# Side-chain swaps in a nanobody against a bacterial GGDEF domain-containing protein

Target sequence: MAGVHFGFDNFKQLLELNIGISERLDESRSESFTLLYCDFSTVSQEVIKSSLESVLRTSDSIVNSESDYFFVLPYTDKYGAEIVKNMFRDFFARELDSYMVSYPKDGEKPRQLLEELRDTVSTTYQNDLRCLDKFIQYR

Starting nanobody (VHH) sequence: QVQLQESGGGLVQAGGSLRLSCAASGNISSIRSMGWYRQAPGKEREFVAGIARTYTYYADSVKGRFTISRDNAKNTVYLQMNSLKPEDTAVYYCAAYDQENYKRYWGQGTQVTVSS

Here is the predicted structure of the unmutated complex.
């Protein structure tokens, strides 16, 4: 069973939900959940679907914009998220452009988490993650 | 809480075959995938083959020569290694992925030596 796939436009609300759950359930962790980004642009949709079923828990959340995939991993620190990333790497037999941010250590609001993610991915890889601009740009 | 026991390693001539086995025991209810890694002297541990439910996947260097399979009744994973080459010489490690806890468990390793 793969994680739950949400529409990309609901990404901010999904993060707000996970923050609310974390605040209600466990207030002592510096990494209460982790948001993992992976670039799946070199992988076919059929292989992607198989990988999600093989790697993710039913409590995990998935959003994507084209080949940019984002996983919200509840009750998972960056060490756990690294294992998830390495499972995808092994499944696809290739290295993946990836980055992870954790609530609350890397930001306490969705905008802060997504800004850190976009900024780091754009400076590290040839991918500006413009799909995230709608959640970061403020009036 | 997961124990992995490898067997089947040994010395073999180039072009030969070996079959590795890895039996899993302990709290294995959340183990959904298993696999094999190898480490040659002075090199980092590298992925060889994995099996998740019914999907199998391989490193490019072993595709067509190695086959991974699983016997769920015995909680055992096998690696059939054919057409072995000296560069396949390594310690082979069984790994199990605990999907619920995002943890990976390792066996003790079994030596495979391929002589020319």
């Amino acid at each position: 069973m793969a994680g739950v796939h949400f529409g990309f436009d609901n990404f901010k609300q999904l993060l707000e939900l996970n923050i609310g759950i974390s605040e209600r359930l466990d207030e002592s962790r510096s990494e209460s959940f982790t948001l993992l980004y992976c670039d799946f642009s070199t992988v076919s949709q059929e292989v992607i679907k198989s990988s999600l079923e093989s790697v993710l828990r039913t409590s995990d959340s998935i959003v994507n914009s084209e080949s940019d995939y984002f996983f919200v991993l509840p009750y998972t620190d960056k060490y756990g998220a690294e294992i998830v990333k390495n499972m995808f790497r092994d499944f696809f037999a290739r290295e993946l452009d990836s980055y992870m941010v954790s609530y609350p250590k890397d930001g306490e609001k969705p905008r802060q988490l997504l800004e850190e993610l976009r900024d780091t991915v754009s400076t590290t890889y040839q991918n500006d993650l413009r799909c995230l601009d709608k959640f970061i740009q403020y009036r | 809480q997961v124990q992995l026991q490898e067997s089947g390693g040994g010395l073999v001539q180039a072009g030969g075959s070996l079959r590795l086995s890895c039996a899993a025991s302990g709290n294995i209810s959340s183990i959904r995938s298993m696999g094999w890694y190898r480490q040659a002297p002075g090199k980092e541990r590298e992925f060889v083959a994995g099996i998740a439910r019914t999907y199998t996947y391989y490193a490019d260097s072993v595709k067509g020569r190695f086959t991974i399979s699983r016997d769920n009744a015995k909680n055992t994973v096998y690696l059939q290694m054919n057409s072995l080459k000296p560069e396949d010489t390594a310690v082979y490690y069984c790994a199990a992925y605990d999907q619920e806890n995002y943890k990976r468990y390792w066996g003790q390793g079994t030596q495979v030596t391929v002589s020319s």

The site on this GGDEF domain-containing protein comprised helical residues, including target Ser50, Val55, Met87, Asp90 and Phe91, and loop residues, including Leu56, Arg57 and Asp60. The nanobody initially met it through CDR2, CDR3 and framework residues Tyr37 and Phe47. All structures, gains and losses described here were computed, not measured.

Numbering is sequential along each chain, and residues belong to the nanobody unless labelled as the target's. Each variant was made from, and compared with, the baseline, meaning the best design up to that point.

## CDR2 and CDR3 contacts

The first variant combined Tyr55 to Arg, Gln99 to Glu and Tyr102 to Phe, and predicted affinity fell. Tyr55 had rested on target Ser50 and Phe91, Gln99 had hydrogen-bonded to the backbone of target Val55 and Leu56, and Tyr102 to target Asp60. Phe lacks the hydroxyl for that last bond, but no reliable complex emerged to show what went wrong.

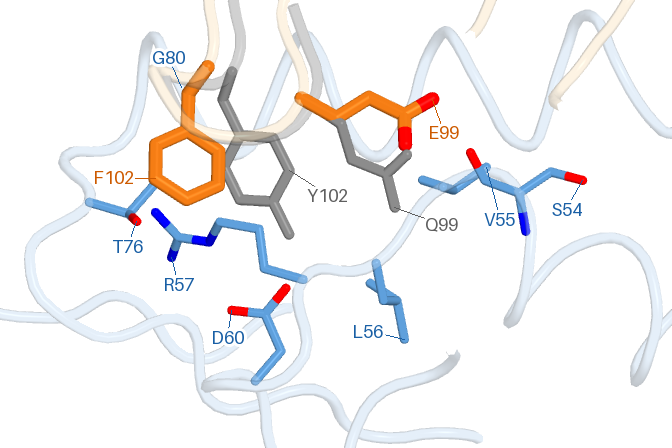
Tyr102 to Phe and Gln99 to Glu, overlaid on the baseline pose near target Val55, Leu56 and Asp60, with old side chains gray, new ones orange and target residues blue. The close-ups each come from a single predicted structure, whose polar contacts are dashed; the discussion ignores those that don't recur across predictions.

Swapping Tyr57 to Asn and Gln99 to Ala gave a large predicted gain. Where Tyr57 had lain against target Asp90 and Phe91, Asn hydrogen-bonded to the backbone of target Phe91 and Phe92. Ala99 gave up the glutamine's bonds, while Arg32 reached target Ser54 and Leu56, and Ala52 met target Phe91. The smaller residues may have allowed closer seating, though their contributions were not separated. This became the baseline.

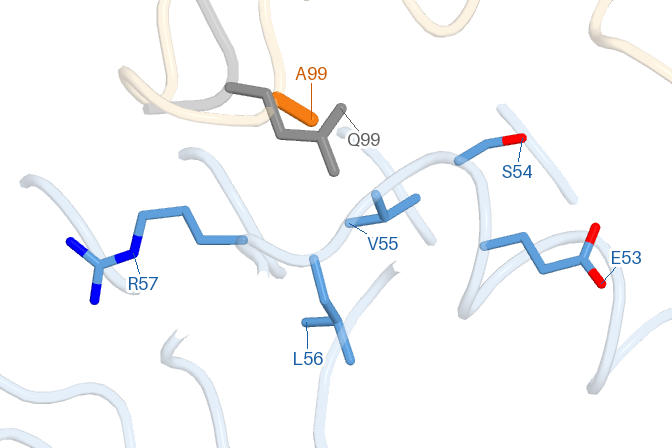
Gln99 to Ala beside target Ser54, Val55, Leu56 and Arg57.

With Arg53 to Leu, Tyr55 to Arg and Glu100 to Arg, the predicted effect was strongly negative. No dependable pose was found. The swaps removed a salt bridge to target Glu53, took an aromatic ring away from target Val47 and Phe91, and introduced a positive charge where Glu100 had adjoined target Arg57.

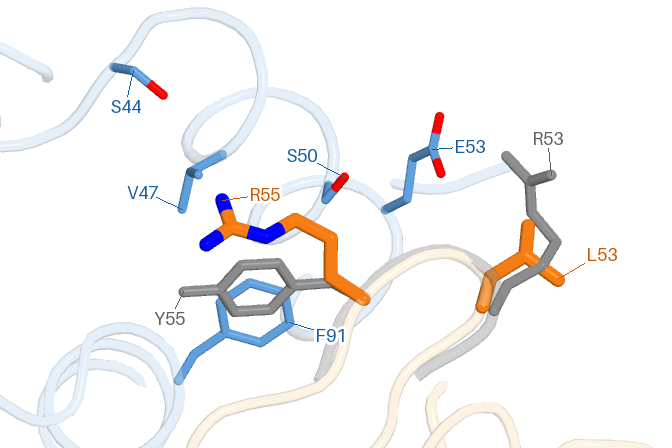
Tyr55 to Arg and Arg53 to Leu, overlaid on the baseline pose near target Val47, Glu53 and Phe91.

Thr54 to Arg with Asn57 to Met produced a predicted loss. Arg54 made no lasting contact in place of the threonine's hydrogen bond to target Ser50. Met57 touched target Phe91 but lacked the amide that had bonded to the backbone there.

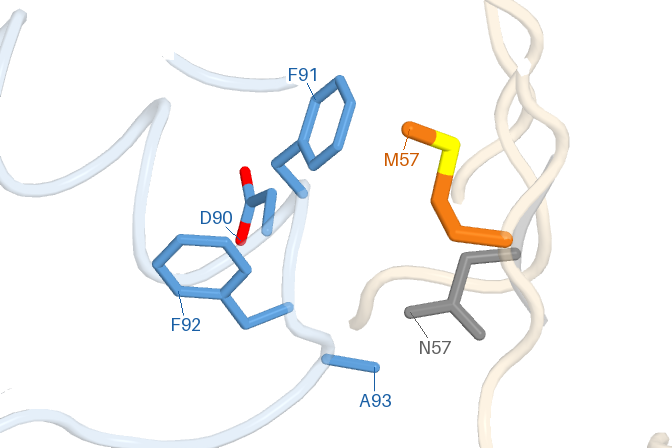
Asn57 to Met beside target Phe91 and Phe92.

A variant carrying Arg53 to Lys, Asn57 to Met and Tyr102 to Lys was much less likely to bind, by the model. Its placement was unresolved. Lys53 preserved the charge, so likelier causes were the loss of Asn57's backbone bonds or of the Tyr102 ring, which had fitted among target Arg57, Thr76, Gly80 and Val84.

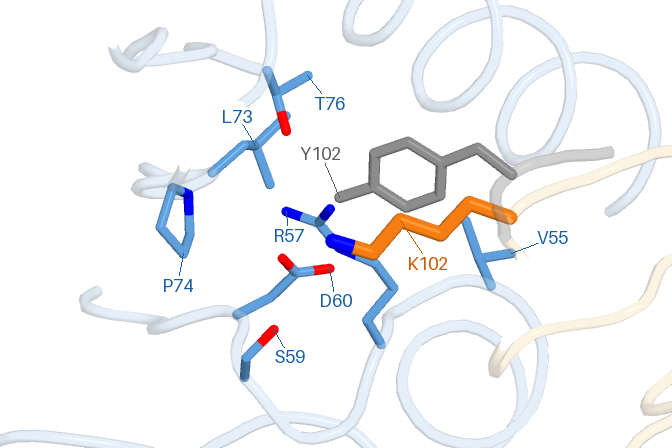
Tyr102 to Lys, overlaid on the baseline pose near target Arg57, Asp60 and Thr76.

Predicted affinity fell sharply for Tyr97 to Val with Arg104 to Ser. Tyr97 had contacted target Val55 and Met87 and hydrogen-bonded to the former's backbone, while Arg104 had paired with target Asp90. The shorter replacements probably could not span those distances, although the model gave no trustworthy pose.

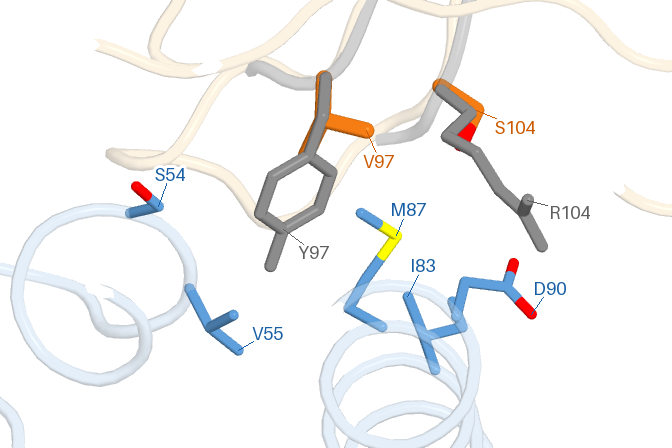
Tyr97 to Val and Arg104 to Ser, overlaid on the baseline pose near target Val55, Met87 and Asp90.

Arg53 to His, Tyr58 to Asp and Glu100 to Pro together had a negative predicted effect. His53 lost the salt bridge to target Glu53, and Pro100 lost the glutamate's hydrogen bonds to target Thr58. Position 58 only grazed target Ala93 before and after.

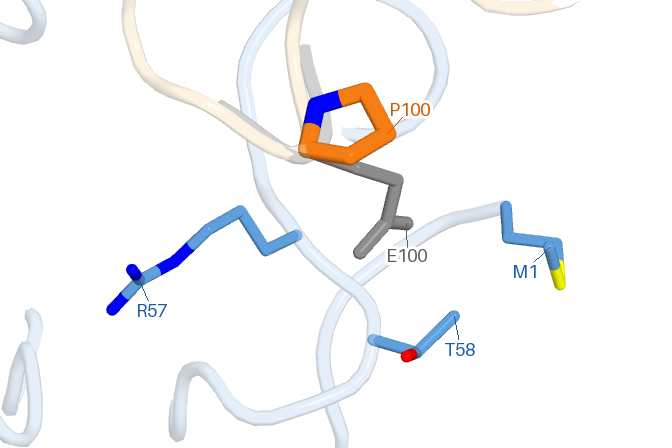
Glu100 to Pro beside target Arg57 and Thr58.

## Around target Met87 and Phe91

For Arg104 to Gln alone, predicted affinity rose. The arginine had formed a salt bridge with target Asp90 but also lay near the like-charged target Arg89, whereas the neutral glutamine settled against target Met87. Relief of repulsion and the new packing plausibly outweighed the lost bridge. Gln104 was carried forward.

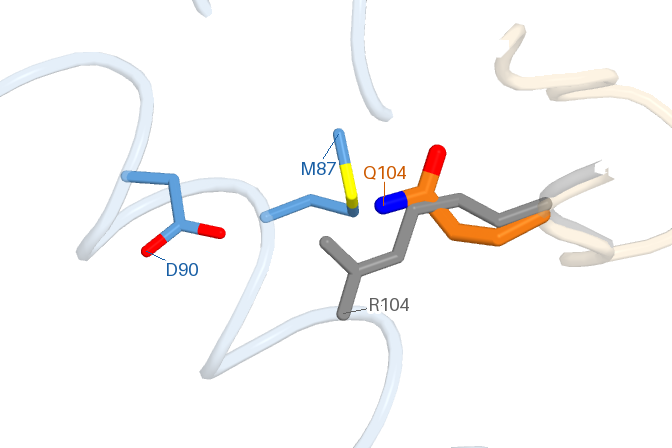
Arg104 to Gln beside target Met87 and Asp90.

Ser33 to Leu, Arg53 to Gly and Asn57 to Ser yielded a predicted gain. Ser33 had scarcely reached target Met87, but leucine packed against both it and target Phe91, a good match for these nonpolar side chains. Ser57 kept a hydrogen bond to the backbone of target Phe91, and Tyr55 gained one. Gly53 abandoned the bridge to target Glu53, which was evidently dispensable in this combination. All three swaps entered the baseline.

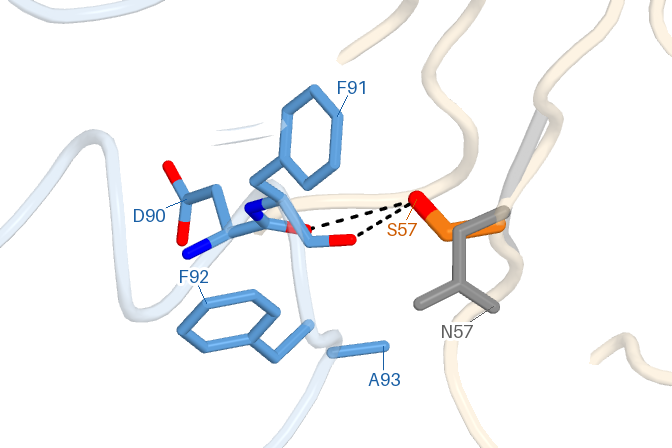
Asn57 to Ser beside target Phe91 and Phe92.

Combining Tyr55 to Gln, Ser57 to Glu and Tyr102 to Lys brought a large predicted loss. Both CDR2 replacements touched target Phe91 without bonding to its backbone, and Gln55 no longer reached target Val47. Lys102 formed a salt bridge with target Asp60 but lost the tyrosine's contacts with target Arg57 and Gly80.

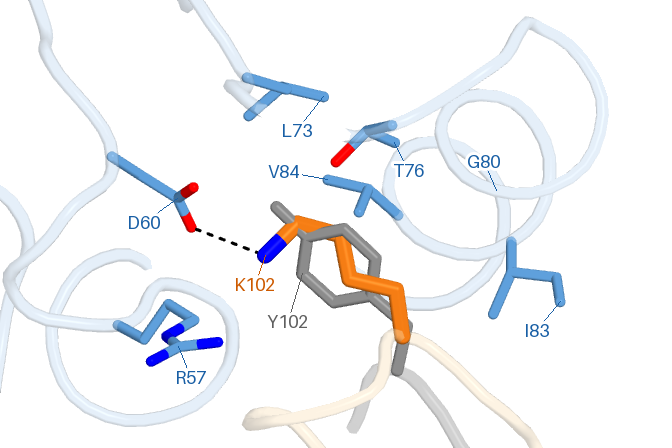
Tyr102 to Lys among target Arg57, Asp60, Leu73, Thr76 and Val84.

The predicted effect of Glu100 to Asp was neutral, and glutamate stayed. By now Glu100 merely leaned on target Arg57. The shorter aspartate hardly reached it, suggesting that this packing contributed little.

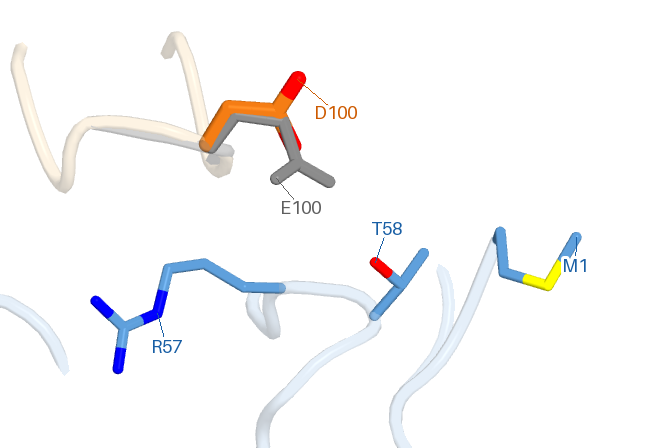
Glu100 to Asp beside target Arg57 and Thr58.

Leu33 to Val, Tyr55 to Asp and Glu100 to Tyr made binding far less likely, by the model. Val33 kept target Met87 but lost target Phe91, which also lost contact with Ala52. Asp55 hydrogen-bonded to target Ser50 while surrendering the tyrosine's backbone bond and its contact with target Val47. Tyr100 only brushed target Arg57. Thinner hydrophobic coverage was a plausible cause.

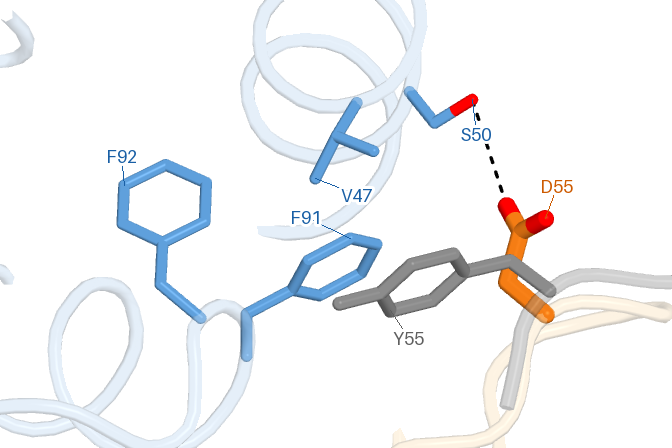
Tyr55 to Asp among target Val47, Ser50 and Phe91.

A large predicted loss followed Leu33 to Asn, Thr54 to Ser and Gln104 to Glu. Asn33 traded packing on target Phe91 for a hydrogen bond to target Ser54. Glu104 largely withdrew from target Met87, and its charge may have been unwelcome near target Asp90. Neither residue at nanobody position 54 held a stable contact.

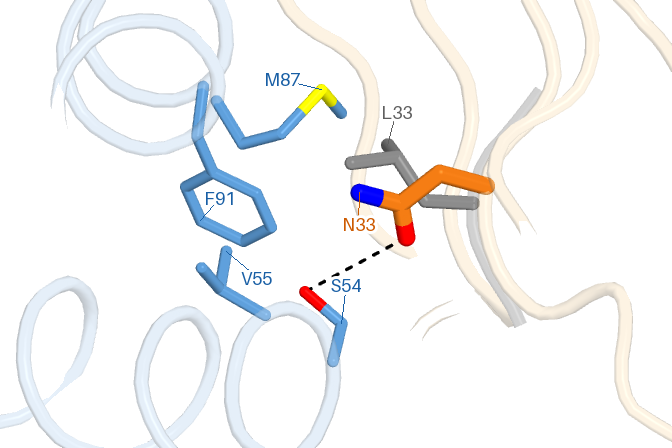
Leu33 to Asn among target Ser54, Met87 and Phe91.

## Packing beside target Ser54, Val55 and Arg57

The set Ala52 to Val, Tyr55 to Met and Ala99 to Met lowered predicted affinity greatly. Val52 added contact with target Ser54 and Met99 with target Met87, but Tyr97 lost its hold on target Val55, suggesting crowding. Met55 also lacked the tyrosine's bond to the backbone of target Phe91.

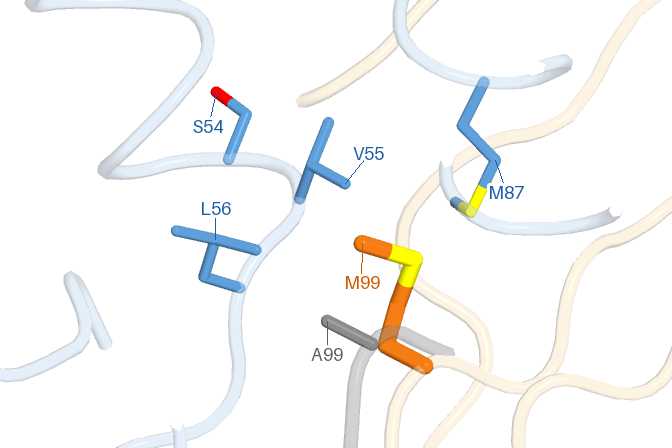
Ala99 to Met beside target Val55 and Met87.

For Tyr58 to Trp with Tyr102 to Ser, the predicted effect was strongly negative. Trp58 remained peripheral, like the tyrosine. Ser102 only skimmed the pocket that Tyr102 had filled and lost the hydrogen bonds to target Arg57 and Asp60, making it the likelier cause. Tyr97 also lost its backbone bond to target Val55.

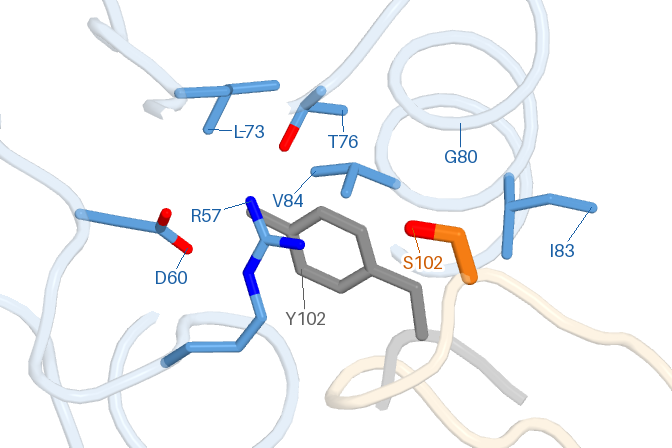
Ser in place of Tyr102 among target Arg57, Asp60, Thr76, Gly80 and Val84.

Predicted affinity fell with Ala52 to Phe alone. Alanine had sat against target Phe91, whereas the new ring contacted target Ser54 instead. The space apparently suited a methyl group better than a bulky ring.

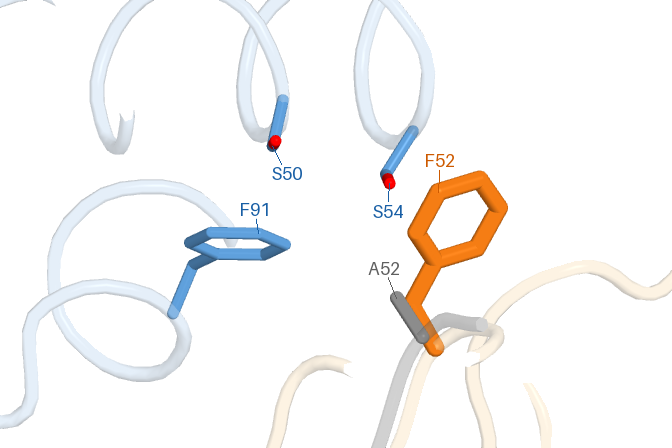
Ala52 to Phe near target Ser50, Ser54 and Phe91.

The single swap Tyr97 to Leu caused a large predicted loss. Leucine still met target Met87 but neither packed against target Val55 nor bonded to its backbone. Hydrophobicity seemed insufficient without tyrosine's reach and hydroxyl.

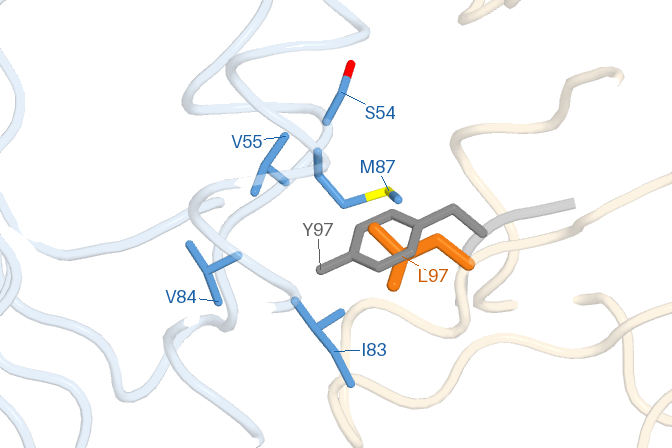
Tyr97 to Leu between target Val55 and Met87.

Ala99 to Leu left the nanobody much less likely to bind, by the model. Leucine extended the alanine's contact with target Val55 to target Leu56 and Arg57. However, Tyr97 lost both its packing and its hydrogen bond at target Val55, and Leu33 lost target Phe91. As with methionine, extra bulk appeared to displace more valuable neighbours.

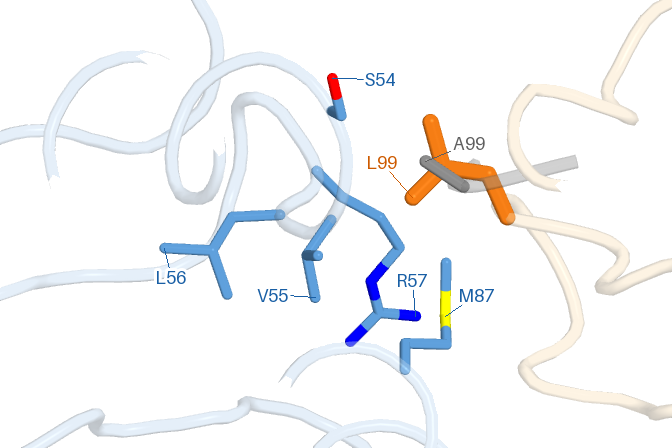
Ala99 to Leu beside target Val55, Leu56 and Arg57.

## The interface as a whole

The best design carried Ser33 to Leu, Arg53 to Gly, Tyr57 to Ser, Gln99 to Ala and Arg104 to Gln. It showed a large predicted gain over the start, and its interface was modelled with confidence.

Final sequence: QVQLQESGGGLVQAGGSLRLSCAASGNISSIRLMGWYRQAPGKEREFVAGIAGTYTSYADSVKGRFTISRDNAKNTVYLQMNSLKPEDTAVYYCAAYDAENYKQYWGQGTQVTVSS

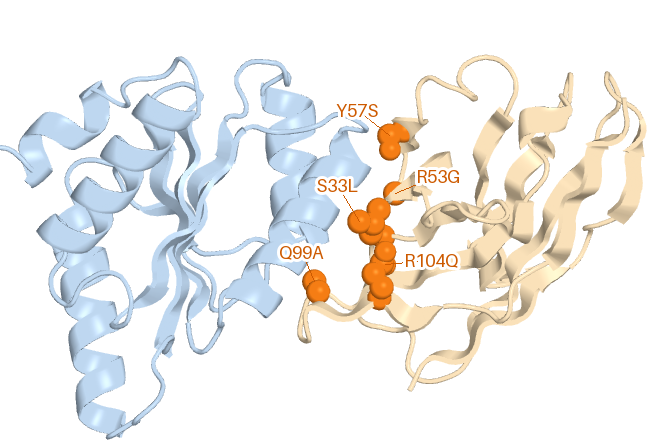
The final complex, with the target pale blue, the nanobody pale orange and side chains differing from the start as orange spheres.

The predictions favored nonpolar coverage of target Met87 and Phe91, anchored by hydrogen bonds to the target's backbone. Tyr97 bridged target Val55 and Met87, Leu33 covered target Met87 and Phe91, and Tyr55 and a small polar residue at 57 bonded to the backbone of target Phe91. Tyr102 filled the pocket beside target Arg57 and Asp60, while the unvaried Tyr37 and Phe47 flanked target Asp90. Support for positions 33, 55, 57 and 102 came only from combined swaps.

Single swaps favored tyrosine at 97, small alanines at 52 and 99, and neutral glutamine over arginine at 104, while position 100 tolerated either acidic residue. The predictions argued against enlarging those alanines, replacing the tyrosines at 55, 97 or 102, or keeping a salt bridge that placed a positive charge beside target Arg89.